# Antibody mutations against ribosomal protein eL18

The target is large ribosomal subunit protein eL18 from a Candidatus Bathyarchaeota archaeon.

Target sequence: MLVKKTNPQLIELVKILQKASRKNCAPIWSAILQSLLKPRKHMARVNVGRIARVTRGGDTVAVPGKVLGSGKINHQITVAALGFSSTAVKRITSTGGRCITIGKLLEENPRGNHVKIIR

Starting antibody Fv, numbered sequentially along each chain: VH: EVQLVESGGGLVQPGGSLRLSCAASGFTFSDSSIHWVRQAPGKGLEWVASISLFLGTTYYADSVKGRFTISADTSKNTAYLQMNSLRAEDTAVYYCARHDDPYGHYWGQGTLVTVSS VL: DIQMTQSPSSLSASVGDRVTITCRASQRFDYGDDLAWYQQKPGKAPKLLIYSASRRASGVPSRFSGSRSGTDFTLTISSLQPEDFATYYCQQDLSILRWTFGQGTKVEIK

The two are predicted to dock like this:
Amino acid sequence: MLVKKTNPQLIELVKILQKASRKNCAPIWSAILQSLLKPRKHMARVNVGRIARVTRGGDTVAVPGKVLGSGKINHQITVAALGFSSTAVKRITSTGGRCITIGKLLEENPRGNHVKIIR
Amino acid sequence: EVQLVESGGGLVQPGGSLRLSCAASGFTFSDSSIHWVRQAPGKGLEWVASISLFLGTTYYADSVKGRFTISADTSKNTAYLQMNSLRAEDTAVYYCARHDDPYGHYWGQGTLVTVSS
Amino acid sequence: DIQMTQSPSSLSASVGDRVTITCRASQRFDYGDDLAWYQQKPGKAPKLLIYSASRRASGVPSRFSGSRSGTDFTLTISSLQPEDFATYYCQQDLSILRWTFGQGTKVEIK
């Protein structure tokens, strides 16, 4: 699940976020990193419906945890997370939205401009 | 307009060295990632190396690790691929590519490297 | 390491045919749909067709579509045109700065 010591992809993400968090211009990565360093039971679990209530079409959000499929979403968003349920992917992509990794978000938007964090 | 232009290809003997350049324009170079992808004659695409200028990190395919070095000079908006200990199987067209746009990847035209006696 | 196994390696088809190309990932993706499809013609750089598994890139004709089922990703050309005879590659981009390509599918005229 989240931040296993033996998961090489998650270990690399933590290393990359550590490097990014040292940049003065991009405080979002520090916030995401702090959430990822918490014990597993405190990791975010956020349903699509909650994301929908606090976003508009064209928004980008970062969830430092898993996105779950409950609720409705009727507008296009980009969501970066550590994981998605199959229902969450279906609901987000059916509106033309994107489900991406946090590492991909960092690559596409390294300064974190206009990204909302939802926990 | 995003542009990537590779240069530096040519004929080199096995064991030799060559440096490729990727001149970039139309985007903020210091925030970007640059990738090298090669294609041997009649073969598929093979990722070679990447650099994140924002993070200052580099990554390499196992087939080139220890022999190739990716770098960049932000004052010249140029990425480089230093290729050492070249082998016949390194013969390929080398592309540089940028992948910071969710709608598309930008590719250069390619530069040919031939490693032959 | 995520491996992408692309099939078929080649196919022959006629203008107007429906063509389907499949890429299978060696591992389950928990991170979403970061898979791209490229078209490449001889002597040219690859051209992006599909990103995020199912999204057409700008300027790509609607006859191109992508879909996903589990670890299987599919590119479909609904009605093959003469300009579609090319080689097609899938590409995963799940790890920052590390790419993996499928081995390619050559689509030839019958």

All structures and binding effects here are predictions from computer-modelled interfaces, not measurements.

## Around target K104 and E107

Trial 1. Should light D34E + L94A go into the affinity-maturation round? In the starting design, our first template, light D34 rests against target I100, while light L94 has no stable contact.

Result: No; the pair seems to undermine predicted binding severely. The variant cannot be placed reliably on the target, and the original contacts do not explain so large a loss.

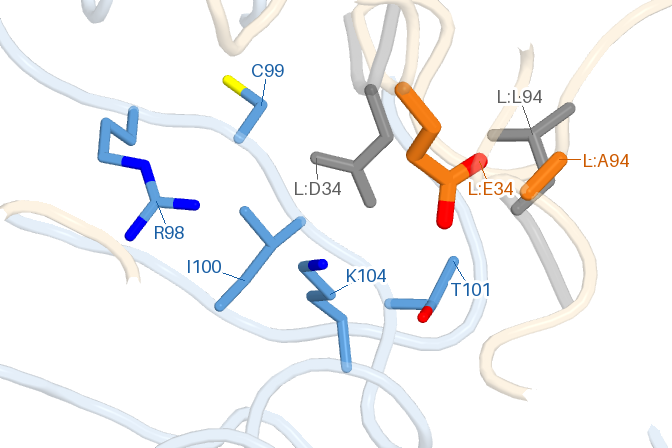
Light D34E + L94A on the template's pose near target I100, T101 and K104, with old side chains gray, new ones orange and target residues blue. These views use one predicted model apiece and draw its polar contacts as dashes; the text counts only contacts that most of the models share.

Trial 2. Is heavy H35A + light I96V + light R98I harmful or helpful? Heavy H35 hydrogen-bonds to target E107, light I96 lies against target I16 and G103, and light R98 makes no lasting contact.

Result: Very harmful, the prediction suggests, and no dependable pose emerges. Alanine cannot make the histidine's hydrogen bond and valine offers less nonpolar surface, so either could contribute.

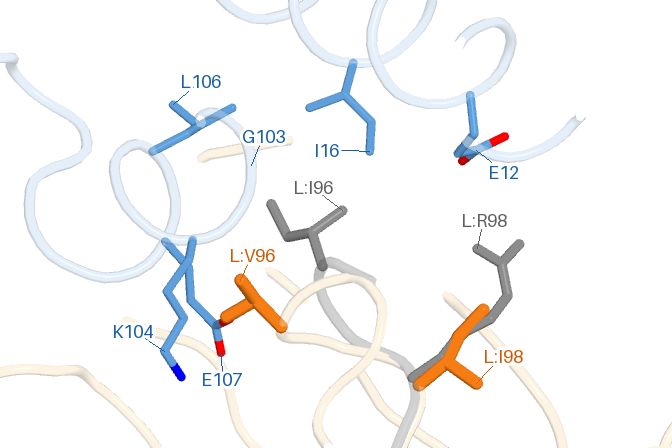
Light I96V + R98I on the template's pose near target I16, G103 and E107.

Trial 3. Does heavy S52L + light D93S + light L94A hurt binding? Light D93 forms a salt bridge with target K104 but sits near the like charge of target E107. The other two residues have no consistent contact.

Result: No, it is predicted to help, and this becomes the template. Light S93 hydrogen-bonds to K104, the light A94 backbone bonds to target T101, and heavy L52 brushes target I16, L106 and E107. Heavy S33 also gains a hydrogen bond to E107. Serine plausibly keeps a partner for the lysine while removing repulsion, though the credit is shared.

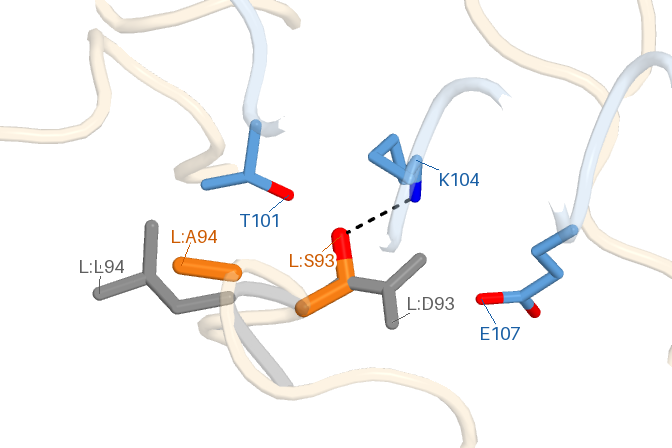
Light D93S + L94A beside target T101, K104 and E107.

## The heavy-chain loops and their light-chain neighbours

Trial 4. Should heavy L55V + Y59S + P102W go into affinity maturation? Heavy L55 covers target I16, K19, A20 and K23 on a helix. Heavy Y59 hydrogen-bonds to target E12, and heavy P102 leans on target R98.

Result: No; modelled binding falls sharply, leaving no trustworthy pose. Valine and serine may fail to reach their partners, or tryptophan may crowd CDR-H3.

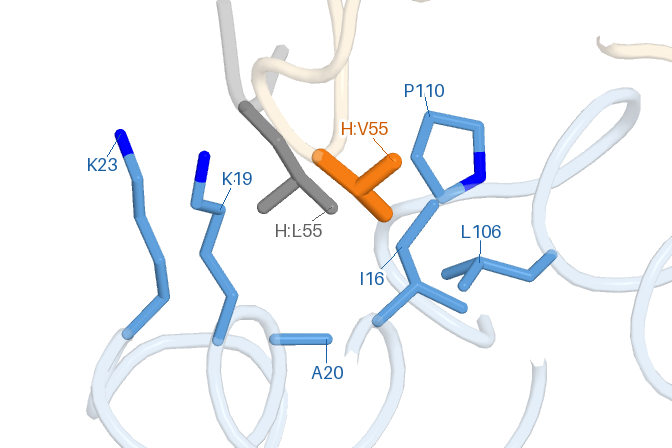
Heavy L55V on the template's pose near target I16, K19, A20 and K23.

Trial 5. Is heavy F54G + heavy D101M + light Y31S harmful or helpful? Heavy F54 nestles among target K23, C25, P110 and R111. Heavy D101 pairs with target K104 while lying near acidic E108, and light Y31 touches target T101.

Result: Strongly harmful in the model, which finds no convincing placement. Removing two aromatic rings and a salt bridge probably strips away too much of the interface.

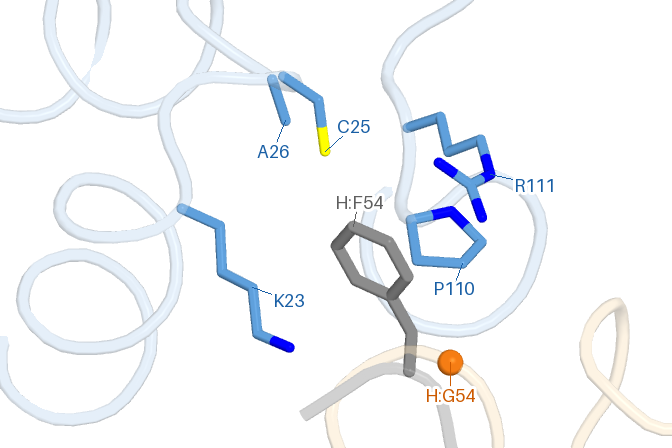
Heavy F54G on the template's pose near target K23, C25, P110 and R111.

Trial 6. Does heavy L55W + light Y31W hurt binding? The leucine sits on the target helix from I16 to K23, and the tyrosine on target T101.

Result: Yes, it is predicted to hurt badly, and the pose is unresolved. Tryptophan may be too bulky at one or both sites.

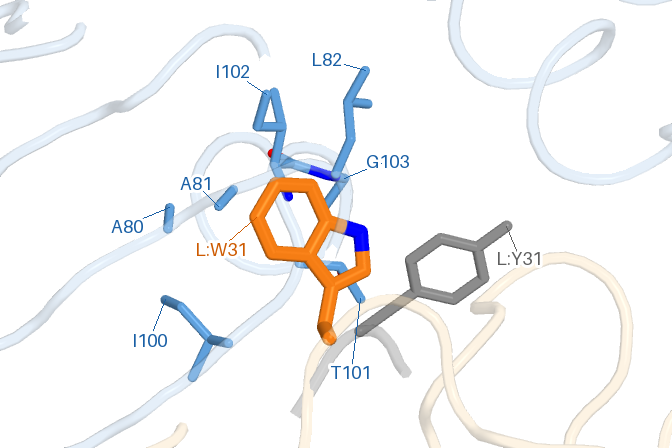
Light Y31W on the template's pose near target L82, I100 and T101.

Trial 7. Should heavy S33R + T57S + D101I go into affinity maturation? Heavy S33 hydrogen-bonds to target E107, heavy T57 grazes target I16 and K19, and heavy D101 lies between its partner K104 and the repelling E108.

Result: Optional; predicted binding seems unaffected, and the template stays. Heavy R33 forms a salt bridge with E107 but approaches positive K104. Heavy I101 trades its charge interactions for contact with E108, while heavy S57 behaves like the threonine. Hydrogen bonds to target E12 and C99 disappear elsewhere, so gains and losses may cancel.

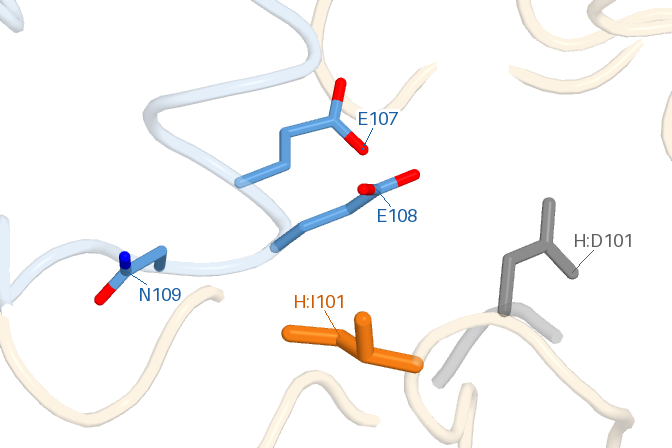
Heavy D101I near target E107 and E108, with the template laid onto the new pose.

Trial 8. Is heavy H35T + light S95G harmful or helpful? Heavy H35 hydrogen-bonds to target E107, and light S95 to target Q9.

Result: Markedly harmful, by prediction, with no credible pose. Threonine may be too short to reach E107, and glycine has no hydroxyl for Q9. Both heavy H35 replacements accompany large losses, which implicates the histidine without isolating it.

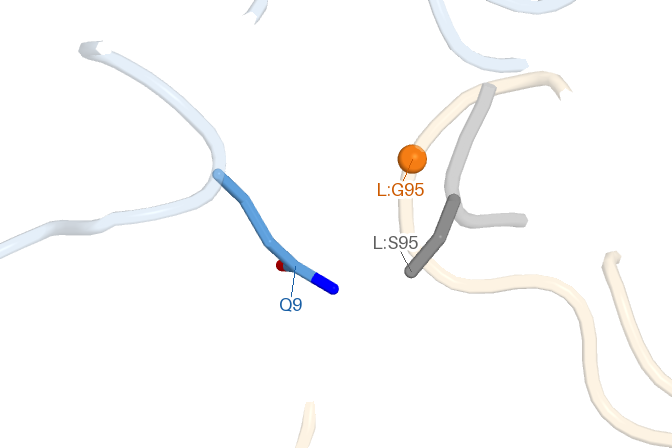
Light S95G on the template's pose beside target Q9.

## CDR-L1 and the target strand from R98 to T101

Trial 9. Does heavy G56D + light D33I hurt binding? Heavy G56 has no regular partner, and light D33 makes a backbone-to-backbone hydrogen bond with target C99.

Result: No, computed binding improves, and both mutations join the template. Light I33 keeps the backbone bond and adds nonpolar contact with target V89. Heavy D56 only skims target K19, though their charges are complementary. Either could outweigh the hydrogen bonds lost from light S93 and A94.

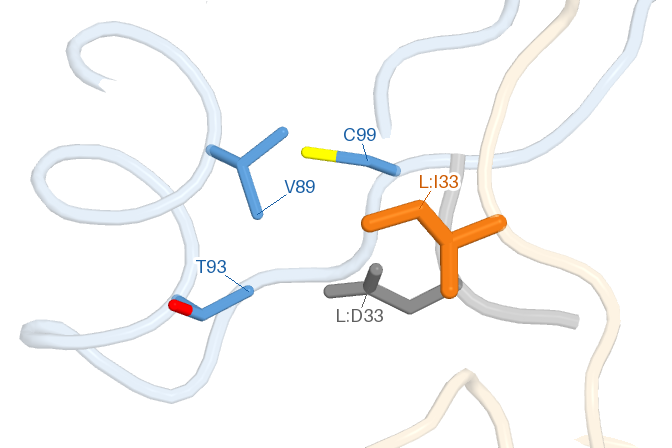
Light D33I beside target V89, T93 and C99.

Trial 10. Should heavy H99P + light D34E + light S95N go into affinity maturation? Heavy H99 lightly touches target K104, and light S95 now only grazes target Q9. Light D34 hydrogen-bonds to target T101 and lies against K104.

Result: Optional; modelled binding seems unchanged, so the template stands. Light E34 bonds to the T101 backbone and stays against K104, apparently filling the aspartate's role. Heavy P99 and light N95 remain marginal contacts.

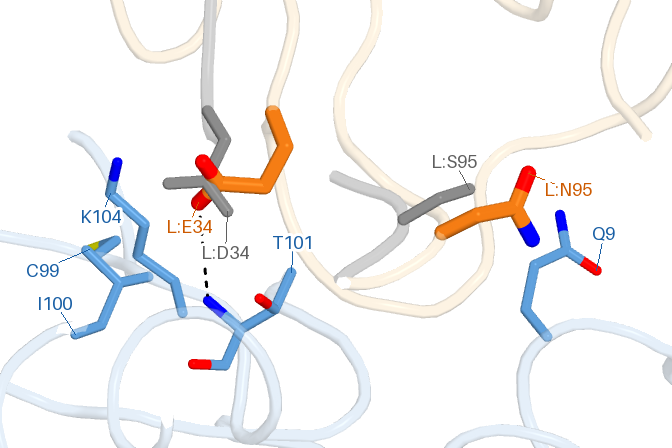
Light D34E + S95N near target Q9, T101 and K104.

Trial 11. Is heavy H99P + light D34E harmful or helpful on its own? Again, the histidine brushes target K104 and the aspartate engages target T101 and K104.

Result: Neither, the model suggests, and the template is kept. Light E34 retains its K104 contact without the T101 bond. Comparison with trial 10 implies that light S95N matters little here. Since D34E is tolerated now and L94A is in the template, the loss in trial 1 probably depends on their combination or surroundings.

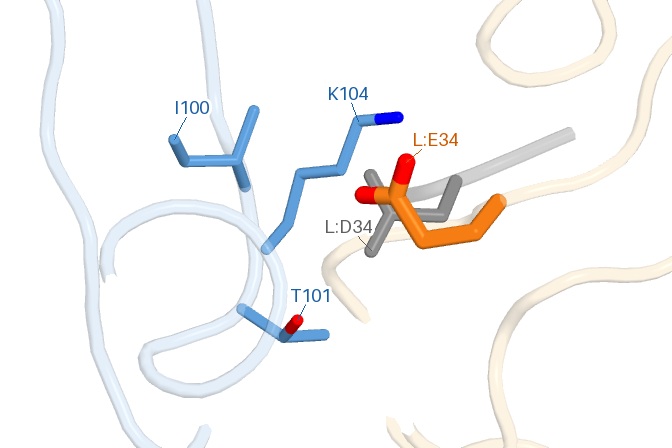
Light D34E beside target I100, T101 and K104.

Trial 12. Does heavy L52E + light G32V hurt binding? Heavy L52 sits at the edge of target I16, L106 and E107, while light G32 skims target F84, I100 and T101.

Result: Yes, it hurts predicted binding. Light V32 presses more fully on the same residues, but heavy E52 leaves the leucine's neighbours and only brushes target P110. Heavy S33 loses its bond to E107. An acid probably suits this partly nonpolar, partly acidic patch poorly, although valine could also strain CDR-L1.

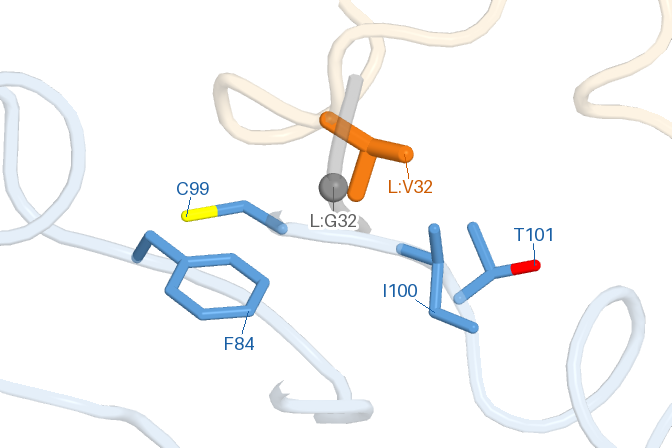
Light G32V beside target F84, I100 and T101.

Trial 13. Should heavy S33R + heavy P102V + light G32D go into affinity maturation? Heavy S33 bonds to target E107, heavy P102 rests on target R98, and light G32 lies loosely by target F84, I100 and T101.

Result: No; it seems to undermine modelled binding. Heavy R33 again pairs with E107 near K104, and light D32 gains a backbone bond to target C99. However, heavy V102 loses R98 and heavy H35 no longer bonds to E107. S33R is tolerated in trial 7, so suspicion leans toward replacing the loop-shaping proline or glycine.

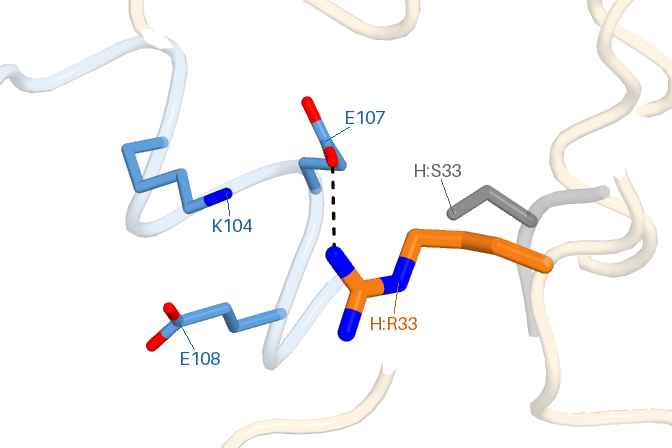
Heavy S33R beside target K104, E107 and E108.

Trial 14. Is heavy D101N + light Y31V + light S93W harmful or helpful? Heavy D101 forms a salt bridge with target K104, which light S93 just touches. Light Y31 here hydrogen-bonds to target N7 and lies against Q9 and L82.

Result: Harmful, according to the prediction. Light V31 gives up the tyrosine's contacts and scarcely reaches target T101. Light W93 settles on K104, and heavy N101 touches target E108 with no salt bridge to K104. Trial 7 tolerates losing that bridge, making the missing tyrosine or bulky tryptophan the likelier cause.

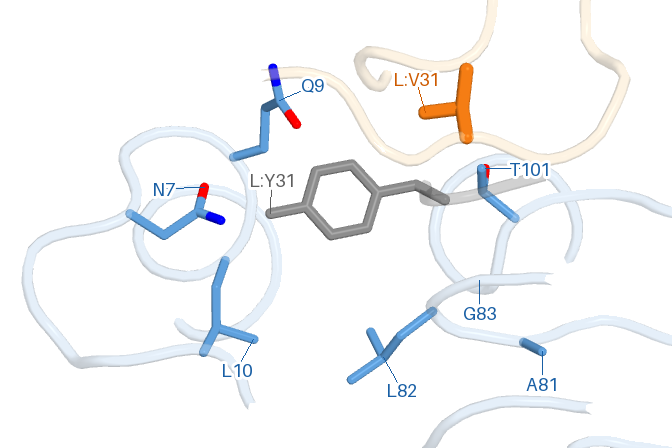
Light Y31V near target N7, Q9, L82 and T101.

## CDR-L2, CDR-L3 and the surrounding contacts

Trial 15. Does light S54T + S95N + L97G hurt binding? Light S54 has no settled contact, light S95 grazes target Q9, and light L97 lies against target E107.

Result: No, it is expected to help, and all three enter the template. The light G97 backbone hydrogen-bonds to E107, while light T54 and N95 only brush target T93 and Q9, respectively. Heavy F54 shifts from target K23 onto L106 and E107. Removing the leucine may let the acid reach a polar partner, though that mutation is not tested alone.

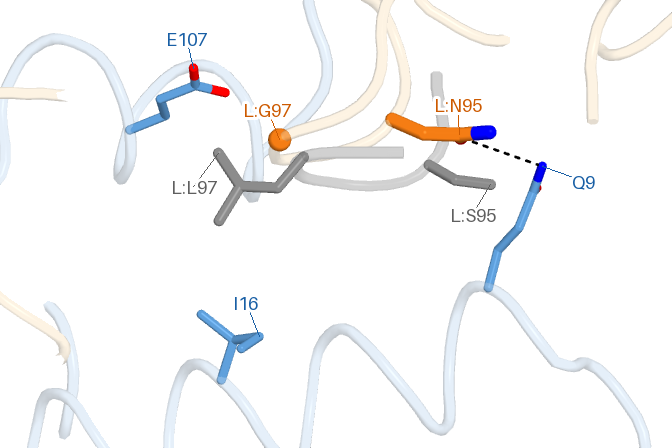
Light L97G + S95N near target Q9, I16 and E107.

Trial 16. Should heavy L55F + light D30L + light R55K go into affinity maturation? Heavy L55 contacts target K19 and A20, and light D30 pairs backbones with target F84. Light R55 hydrogen-bonds to target Q76 and the G96 backbone.

Result: No; it seems to weaken predicted binding. Heavy F55 spreads onto target I16, L106 and P110, while heavy F54 leaves L106 and E107. Light L30 touches target L82 but loses the F84 bond. Light K55 bonds to the target G96 and G97 backbones but not Q76. The added nonpolar contact apparently fails to repay these losses.

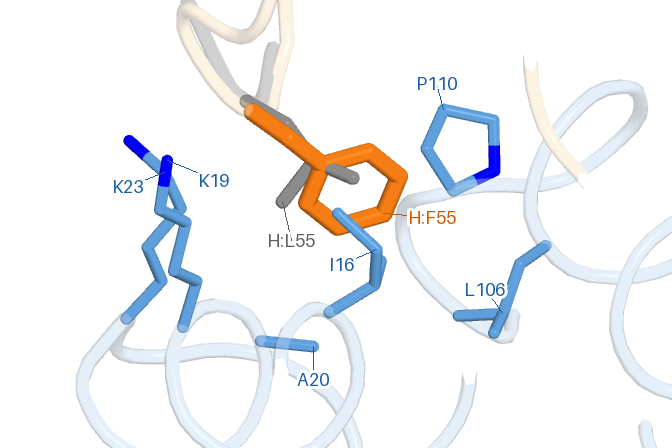
Heavy L55F near target I16, K19, A20, L106 and P110.

## The whole interface

The best design comes from trial 15 and carries heavy S52L + G56D with light D33I + S54T + D93S + L94A + S95N + L97G. Its predicted binding is far better than the starting design's, and its interface is modelled with confidence.

Final sequence: VH: EVQLVESGGGLVQPGGSLRLSCAASGFTFSDSSIHWVRQAPGKGLEWVASILLFLDTTYYADSVKGRFTISADTSKNTAYLQMNSLRAEDTAVYYCARHDDPYGHYWGQGTLVTVSS VL: DIQMTQSPSSLSASVGDRVTITCRASQRFDYGIDLAWYQQKPGKAPKLLIYSATRRASGVPSRFSGSRSGTDFTLTISSLQPEDFATYYCQQSANIGRWTFGQGTKVEIK

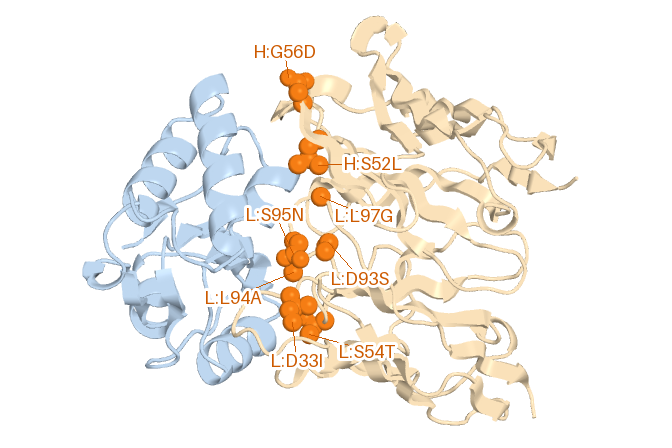
The final complex, with the target pale blue, the antibody pale orange and side chains that differ from the start shown as orange spheres.

The predictions favor small polar partners around target K104 and E107. Heavy S33, heavy H35 and the light G97 backbone hydrogen-bond to E107, while light S93 and D34 engage K104. Acids fit beside the target's positive charges: light D34 also pairs with R98, heavy D56 with K23, and heavy D31 with R111.

The nonpolar contacts favor an aromatic ring at heavy 54 over target L106 and P110, leucine at heavy 55 on K19 and A20, and isoleucine at light 96 against I16, G103 and L106. Light Y31 covers target Q9 and T101, and heavy P102 rests on R98. Light R55 secures target Q76 and G96, and the light D30 and A94 backbones bond to F84 and T101.

The predictions argue against replacing heavy H35, heavy P102, light Y31 or light G32, resizing heavy L55, or putting an acid at heavy 52 near target E107. Each warning rests on combined mutations, so it marks a risk without assigning blame to one residue.